# Mutating a minibinder against a bacterial DUF5615 protein

The target is a bacterial DUF5615 domain-containing protein, or possibly one domain of it.

Target sequence: MFLANKNFPRPSILLLRAAGMPVKSIQEEFQGIMDEQVIQIATAEKLTILTFDKDYGELVFRYGAANPPSVIYFREKGHDPLFAGRTLVSLLLENGARFENAFTVIEQNSIRQRLYKTGDR

Starting minibinder: MSERERRIRAVVAENLGQDAADKVRILFVEPNPENPDEYLAYVLIPVEDDGHWNFRIYRFRLPKQ

A model of the two together, with the target as the first chain:
Amino acid sequence: MFLANKNFPRPSILLLRAAGMPVKSIQEEFQGIMDEQVIQIATAEKLTILTFDKDYGELVFRYGAANPPSVIYFREKGHDPLFAGRTLVSLLLENGARFENAFTVIEQNSIRQRLYKTGDR
Amino acid sequence: MSERERRIRAVVAENLGQDAADKVRILFVEPNPENPDEYLAYVLIPVEDDGHWNFRIYRFRLPKQ
């Protein structure tokens, strides 16, 4: 289950939901909250954060303490607000991607994933 | 295997070699906004690293035919 940060594109949120993936939206439910609060919600509800903000790679350890939430960070916003959603749908449904206990960076030309050091898997 | 997937693998083999074509995964295909007679095929080629989800993403032109 995903938590879309404030700047995550609404067309990509709608695409993910149409593909059957639950996505909570900070912009829809929690407008104006701080990054610490976003991370606390994700930790408490075991949500994976979708973001364009590279700072979440550091912040989830700062505010998530022993249970940092997983993050999918898209480095480039690009021109197409559907790109993030189409990429995730394909990775999850057609390629069997797993994002648990990891910081995943999706770029124009690569995908890189780093498992959290203390995770059991 | 679909005809489109077979054509994509052939383009990958021609441009990146057969080893890449054997390992390629299709991410998605979309119309080419610069040429209405083509698709753009986005593909994933595994990158050996610590065994996780690490890929290069390539784009190839694919005639619609």

All structures and effects on binding described here are computed predictions, not measurements.

## Step 1: L27N

L27N is predicted to weaken binding sharply. On the binder's first strand, Leu27 rests against the target's helical Thr87 and Leu91, and its backbone hydrogen-bonds to Ser90. The mutant cannot be placed reliably, probably because polar asparagine suits this greasy patch poorly.

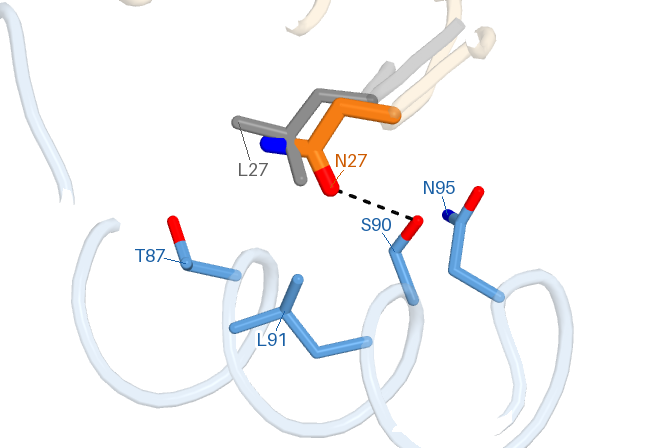
L27N near target Thr87, Ser90 and Leu91, with the old side chain gray, the new one orange and target residues blue. These views use one predicted model apiece and draw its polar contacts as dashes; the text follows the consensus of the predictions, so the two can differ.

## Step 2: F28E

F28E underperforms badly in silico. The binder's Phe28 lies against Phe83 and Arg86 of the same target helix, whereas the glutamate version finds no dependable position. A possible salt bridge to Arg86 seems a poor substitute for the aromatic ring.

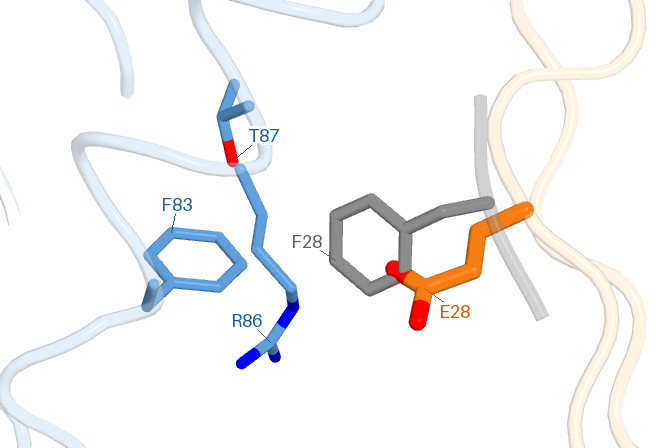
F28E beside target Phe83, Arg86 and Thr87.

## Step 3: W53R

The prediction for W53R is severely impaired binding. Trp53, in a binder loop, covers the target's Leu91, Asn95, Gly96, Ala97 and Gln113. With arginine the binding mode becomes uncertain, which suggests that this partly nonpolar surface accepts a charge poorly.

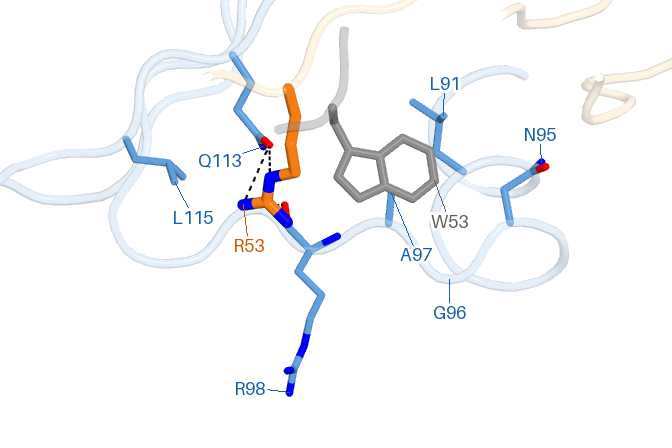
W53R among target Leu91, Asn95, Ala97 and Gln113.

## Step 4: R25W

With R25W, predicted binding is much weaker. The binder's Arg25 leans on target Asn95 and hydrogen-bonds to its backbone. Rigid tryptophan probably cannot reproduce that reach, and no convincing complex emerges. The starting sequence remains the working design.

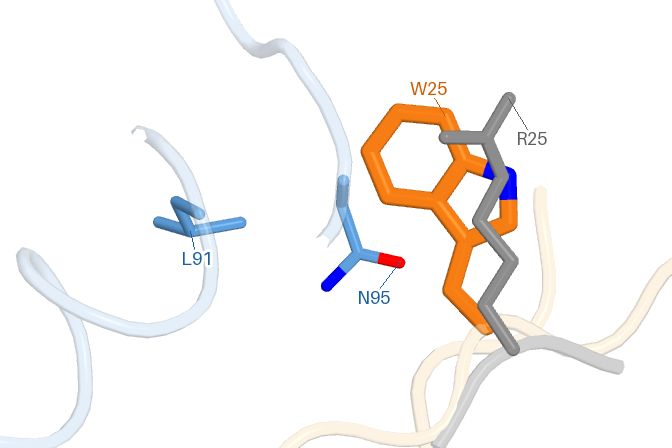
R25W near target Leu91 and Asn95.

## Step 5: W53L

W53L outperforms the working design in silico and is carried forward. Leu53 gives up tryptophan's contacts with target Leu91, Asn95 and Gly96, keeps Ala97 and Gln113, and reaches Phe99. It also forms a backbone-to-backbone hydrogen bond with Gln113, while the binder's Phe55 settles against target Ile111. A smaller side chain that is still hydrophobic may let the two backbones pair more closely.

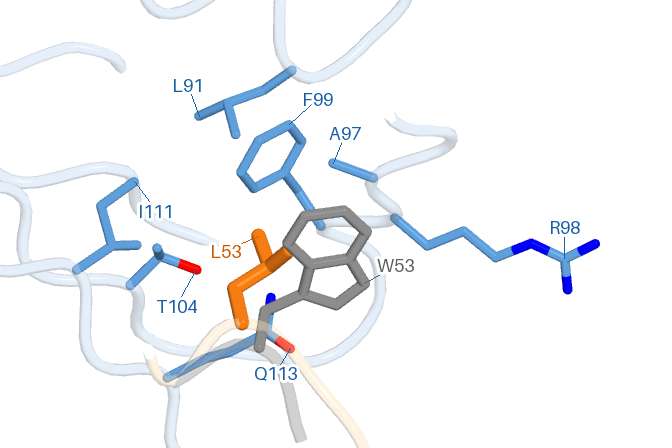
W53L with target Ala97, Phe99 and Gln113.

## Step 6: E5R and E30I

Together, E5R and E30I are predicted to improve binding, and both join the working design. Position 5, in the binder's first helix, makes no lasting target contact with either residue. Glu30 forms a salt bridge with target Arg86 but sits near the like-charged Asp80. Ile30 instead lies against Arg86, and the binder's Ile57 gains contact with target Gln108. Relief of charge repulsion is plausible, but neither mutation is tested alone, so neither can take the credit.

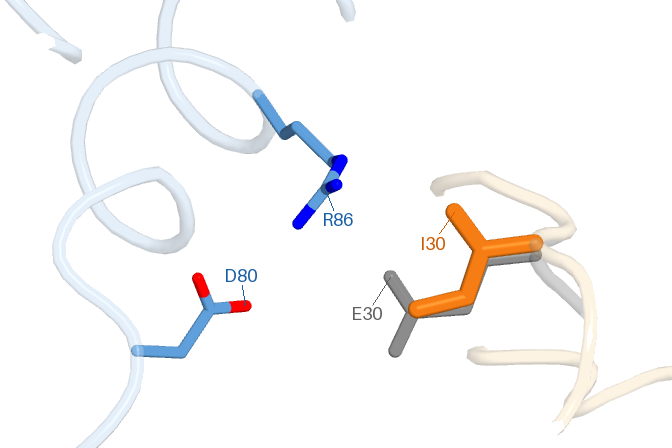
E30I beside target Asp80 and Arg86.

## Step 7: L27F and L53E

Combining L27F with L53E is predicted to impair binding severely. The binder's Leu27 fits against target Thr87, Ser90 and Leu91, and its Leu53 against Ala97, Phe99 and Gln113. The mutant has no trustworthy placement. Extra bulk at the first site, charge at the second, or both could be responsible.

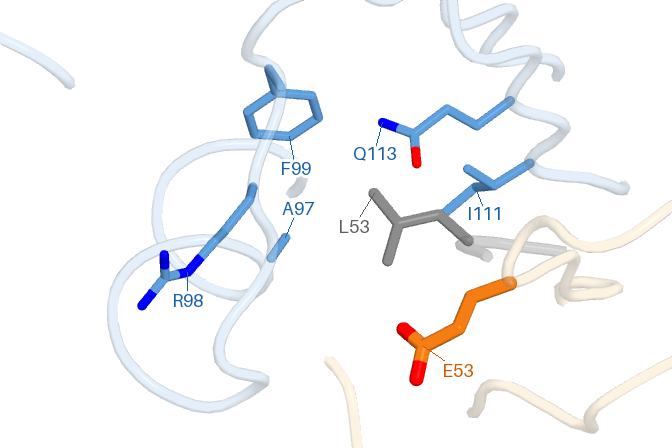
L53E laid onto the earlier design's pose, near target Ala97, Phe99 and Gln113.

## Step 8: N54S

N54S underperforms the working design in silico. Asn54, on the binder's third strand, hydrogen-bonds to the backbone of target Gln113. Serine, apparently too short for this, only grazes Ile111 and Arg112. The binder's Leu53 also loses target Ala97 and Phe99, and its Tyr42 loses Phe83, so that bond may help seat the wider interface.

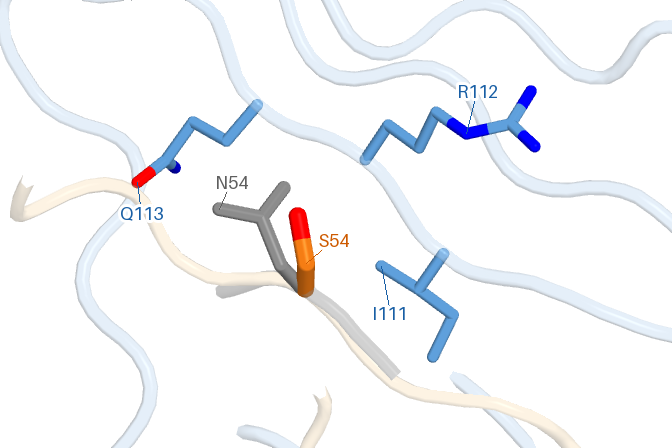
N54S alongside target Ile111, Arg112 and Gln113.

## Step 9: L44G

Predicted binding weakens greatly with L44G. Leu44, on the binder's second strand, only brushes target Leu91, Asn95 and Ile111, and glycine makes no sustained contact. Although the binder's Leu53 gains target Leu91, its Leu27 no longer nestles against Thr87, Ser90 and Leu91. Leu44 may therefore support its neighbours, or flexible glycine may loosen the sheet.

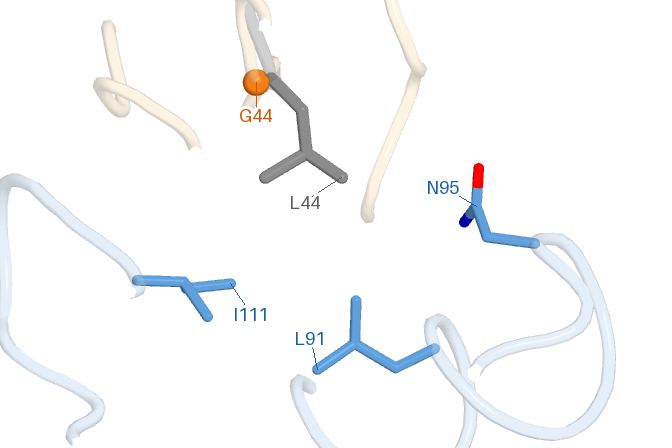
L44G facing target Leu91, Asn95 and Ile111.

## Step 10: L44S and L53I

The pair L44S and L53I underperforms by a wide margin in silico. Serine removes the binder's hydrophobic bulk near target Leu91 and Ile111, while isoleucine changes the shape that meets Ala97 and Phe99. The resulting complex is uncertain. Step 9 makes position 44 a suspect, but the two effects cannot be separated.

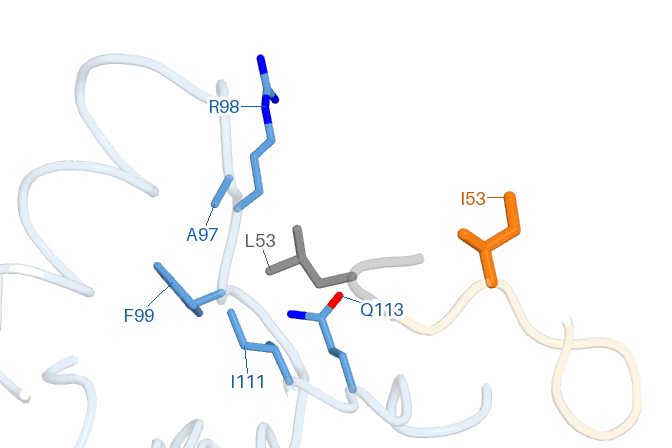
L53I laid onto the earlier design's pose, near target Ala97, Phe99 and Gln113.

## Step 11: I57Y

I57Y is predicted to weaken binding drastically. Ile57, on the binder's third strand, lies along target Gln108, Asn109, Ser110 and Ile111, pairing backbones with Asn109. No reliable arrangement appears with tyrosine, whose ring may be the wrong shape for such a close approach.

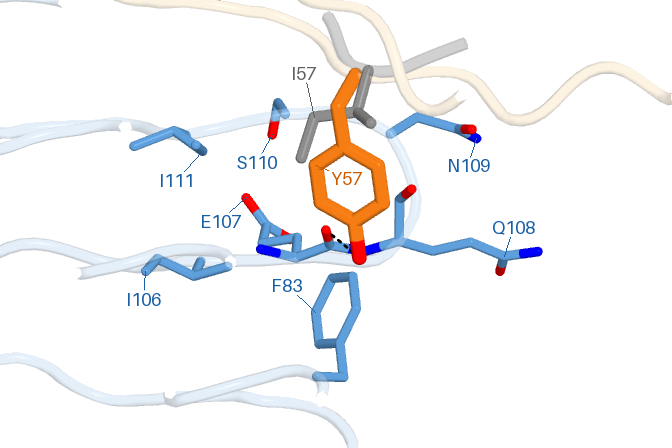
I57Y beside target Gln108, Asn109, Ser110 and Ile111.

## Step 12: H52L

H52L is predicted to strengthen binding and enters the working design. Histidine and leucine at this binder loop position both touch target Leu115, so the contacts alone do not explain the gain. Leucine may simply be the better nonpolar partner.

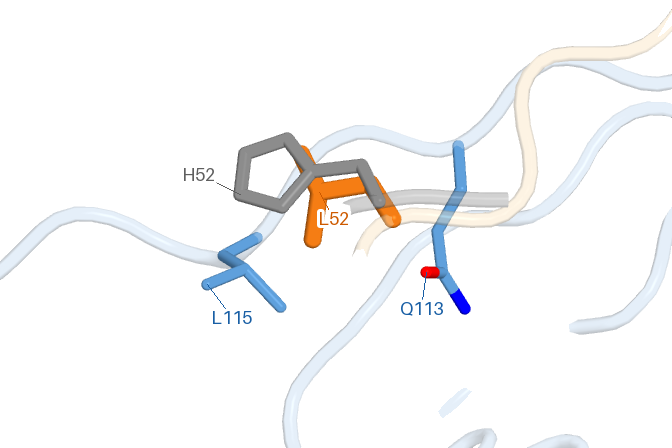
H52L near target Gln113 and Leu115.

## Step 13: L27I

In silico, L27I underperforms heavily. The binder's Ile27 keeps leucine's contact and backbone hydrogen bond with target Ser90 but loses Thr87 and Leu91. A new contact between binder Leu44 and target Ile111 does not compensate. Isoleucine branches closer to the backbone, so this site appears to need leucine's shape as well as its hydrophobicity.

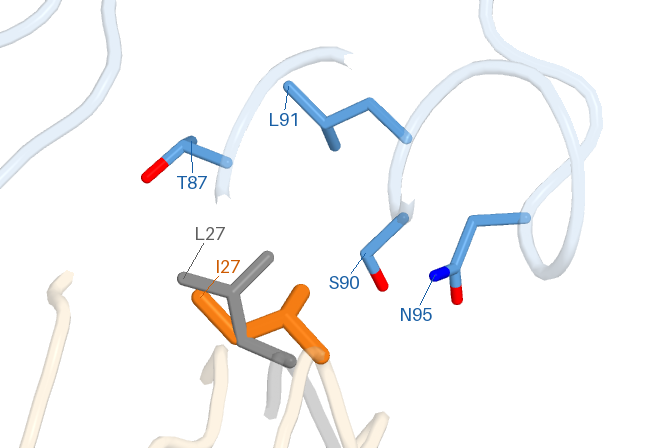
L27I against target Thr87, Ser90 and Leu91.

## Step 14: F55L

F55L is predicted to impair binding. Like Phe55, the binder's Leu55 touches target Ile111 and hydrogen-bonds with it backbone to backbone. The unchanged contacts leave the loss unexplained, though the ring may cover more surface.

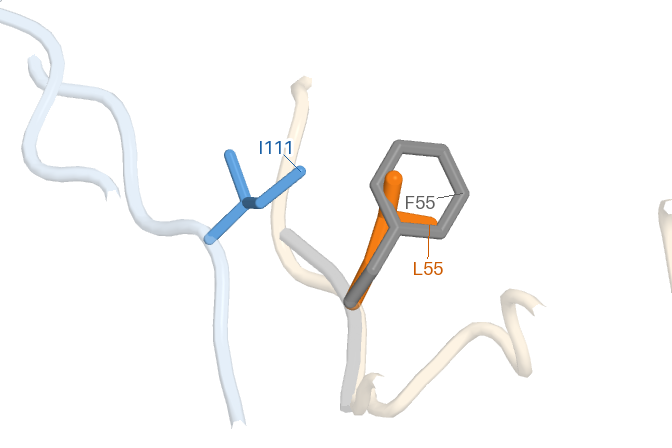
F55L next to target Ile111.

## Step 15: N54Q and I57A

Much weaker binding is predicted for N54Q with I57A. Glutamine lengthens the binder side chain that bonds to target Gln113, and alanine removes most of the one lying along Gln108 to Ile111. Either could disturb the strand pairing, and the mutant's position is left unresolved.

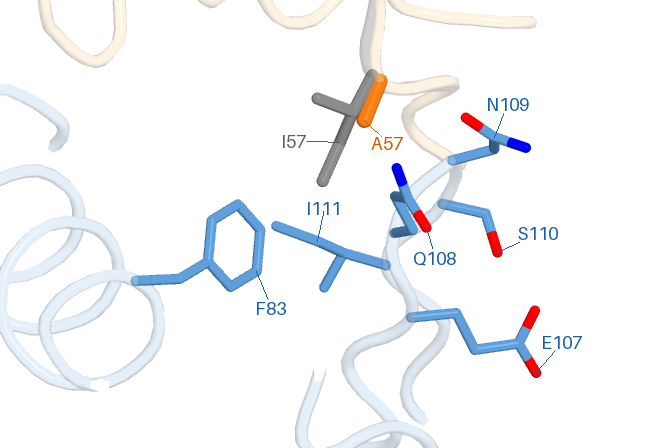
I57A laid onto the earlier design's pose, near target Gln108, Asn109, Ser110 and Ile111.

## Step 16: I57H

I57H is predicted to impair binding strongly. The binder's Ile57 contacts along target Gln108 to Ile111 give way to an uncertain complex. Histidine is smaller than tyrosine, so the trouble with both may be a flat, partly polar ring in place of a branched aliphatic group.

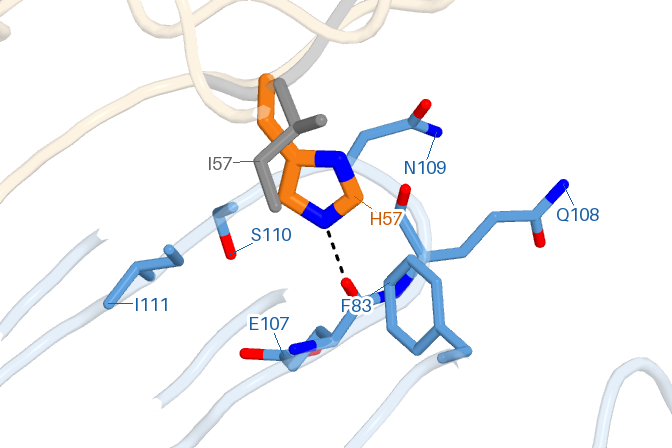
I57H beside target Gln108, Asn109, Ser110 and Ile111.

## Step 17: L27E and L53R

L27E with L53R greatly underperforms the working design in silico. Charges replace the binder leucines that meet target Thr87 and Leu91 at one site and Ala97 and Phe99 at the other, and no credible docking results. This agrees with steps 1 and 3, although each mutation's share is unknown.

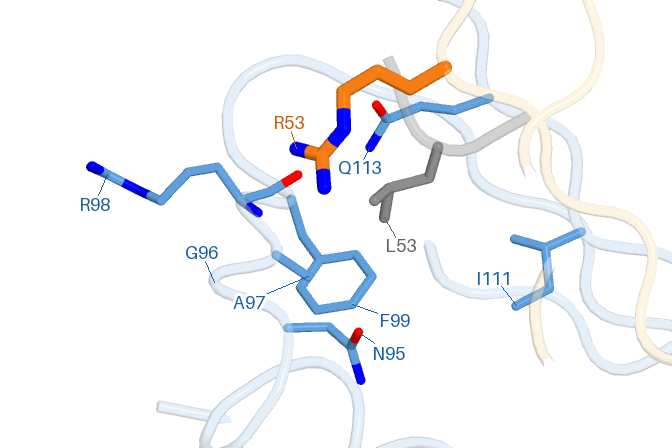
L53R laid onto the earlier design's pose, near target Ala97, Phe99 and Gln113.

## The resulting design

The best design carries E5R, E30I, H52L and W53L. It far outperforms the starting sequence in silico, and its interface is predicted with confidence.

Final sequence: MSERRRRIRAVVAENLGQDAADKVRILFVIPNPENPDEYLAYVLIPVEDDGLLNFRIYRFRLPKQ

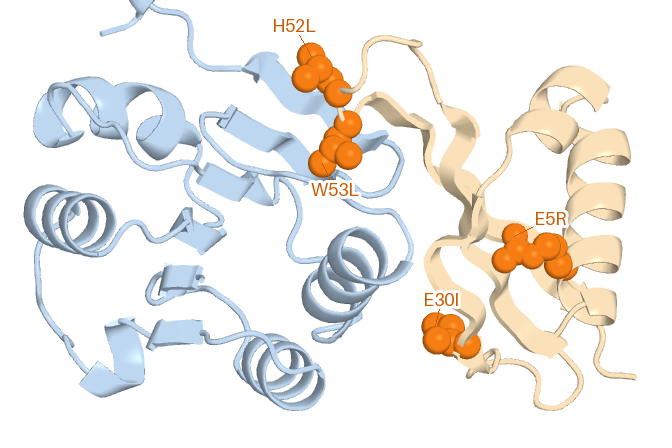
The whole final complex, with the target pale blue, the binder pale orange and side chains that differ from the start as orange spheres.

## What this target wants

Against the target helix, the predictions favor hydrophobic side chains of particular shapes: binder Leu27 on Thr87, Ser90 and Leu91, and binder Phe28 on Phe83, Arg86 and Thr87. The binder's Tyr42 adds contact with Phe83, and its Ile30 with Arg86, though Ile30 is favored only in combination with Arg5.

Along the target's stretch from Gln108 to Gln113, the predictions favor backbone pairing through binder positions 53, 55 and 57. The preferred side chains are leucine at 53 for target Ala97 and Phe99, phenylalanine at 55 for Ile111, and isoleucine at 57. Binder Asn54 supplies a hydrogen bond to the Gln113 backbone, and Leu52 suits target Leu115.

The predictions disfavor asparagine or isoleucine at binder position 27, charge at 28 or 53, tyrosine or histidine at 57, and the smaller residues tried at 54 and 55. They also favor keeping Arg25 over tryptophan and Leu44 over glycine, even though neither is a main contact in the final complex.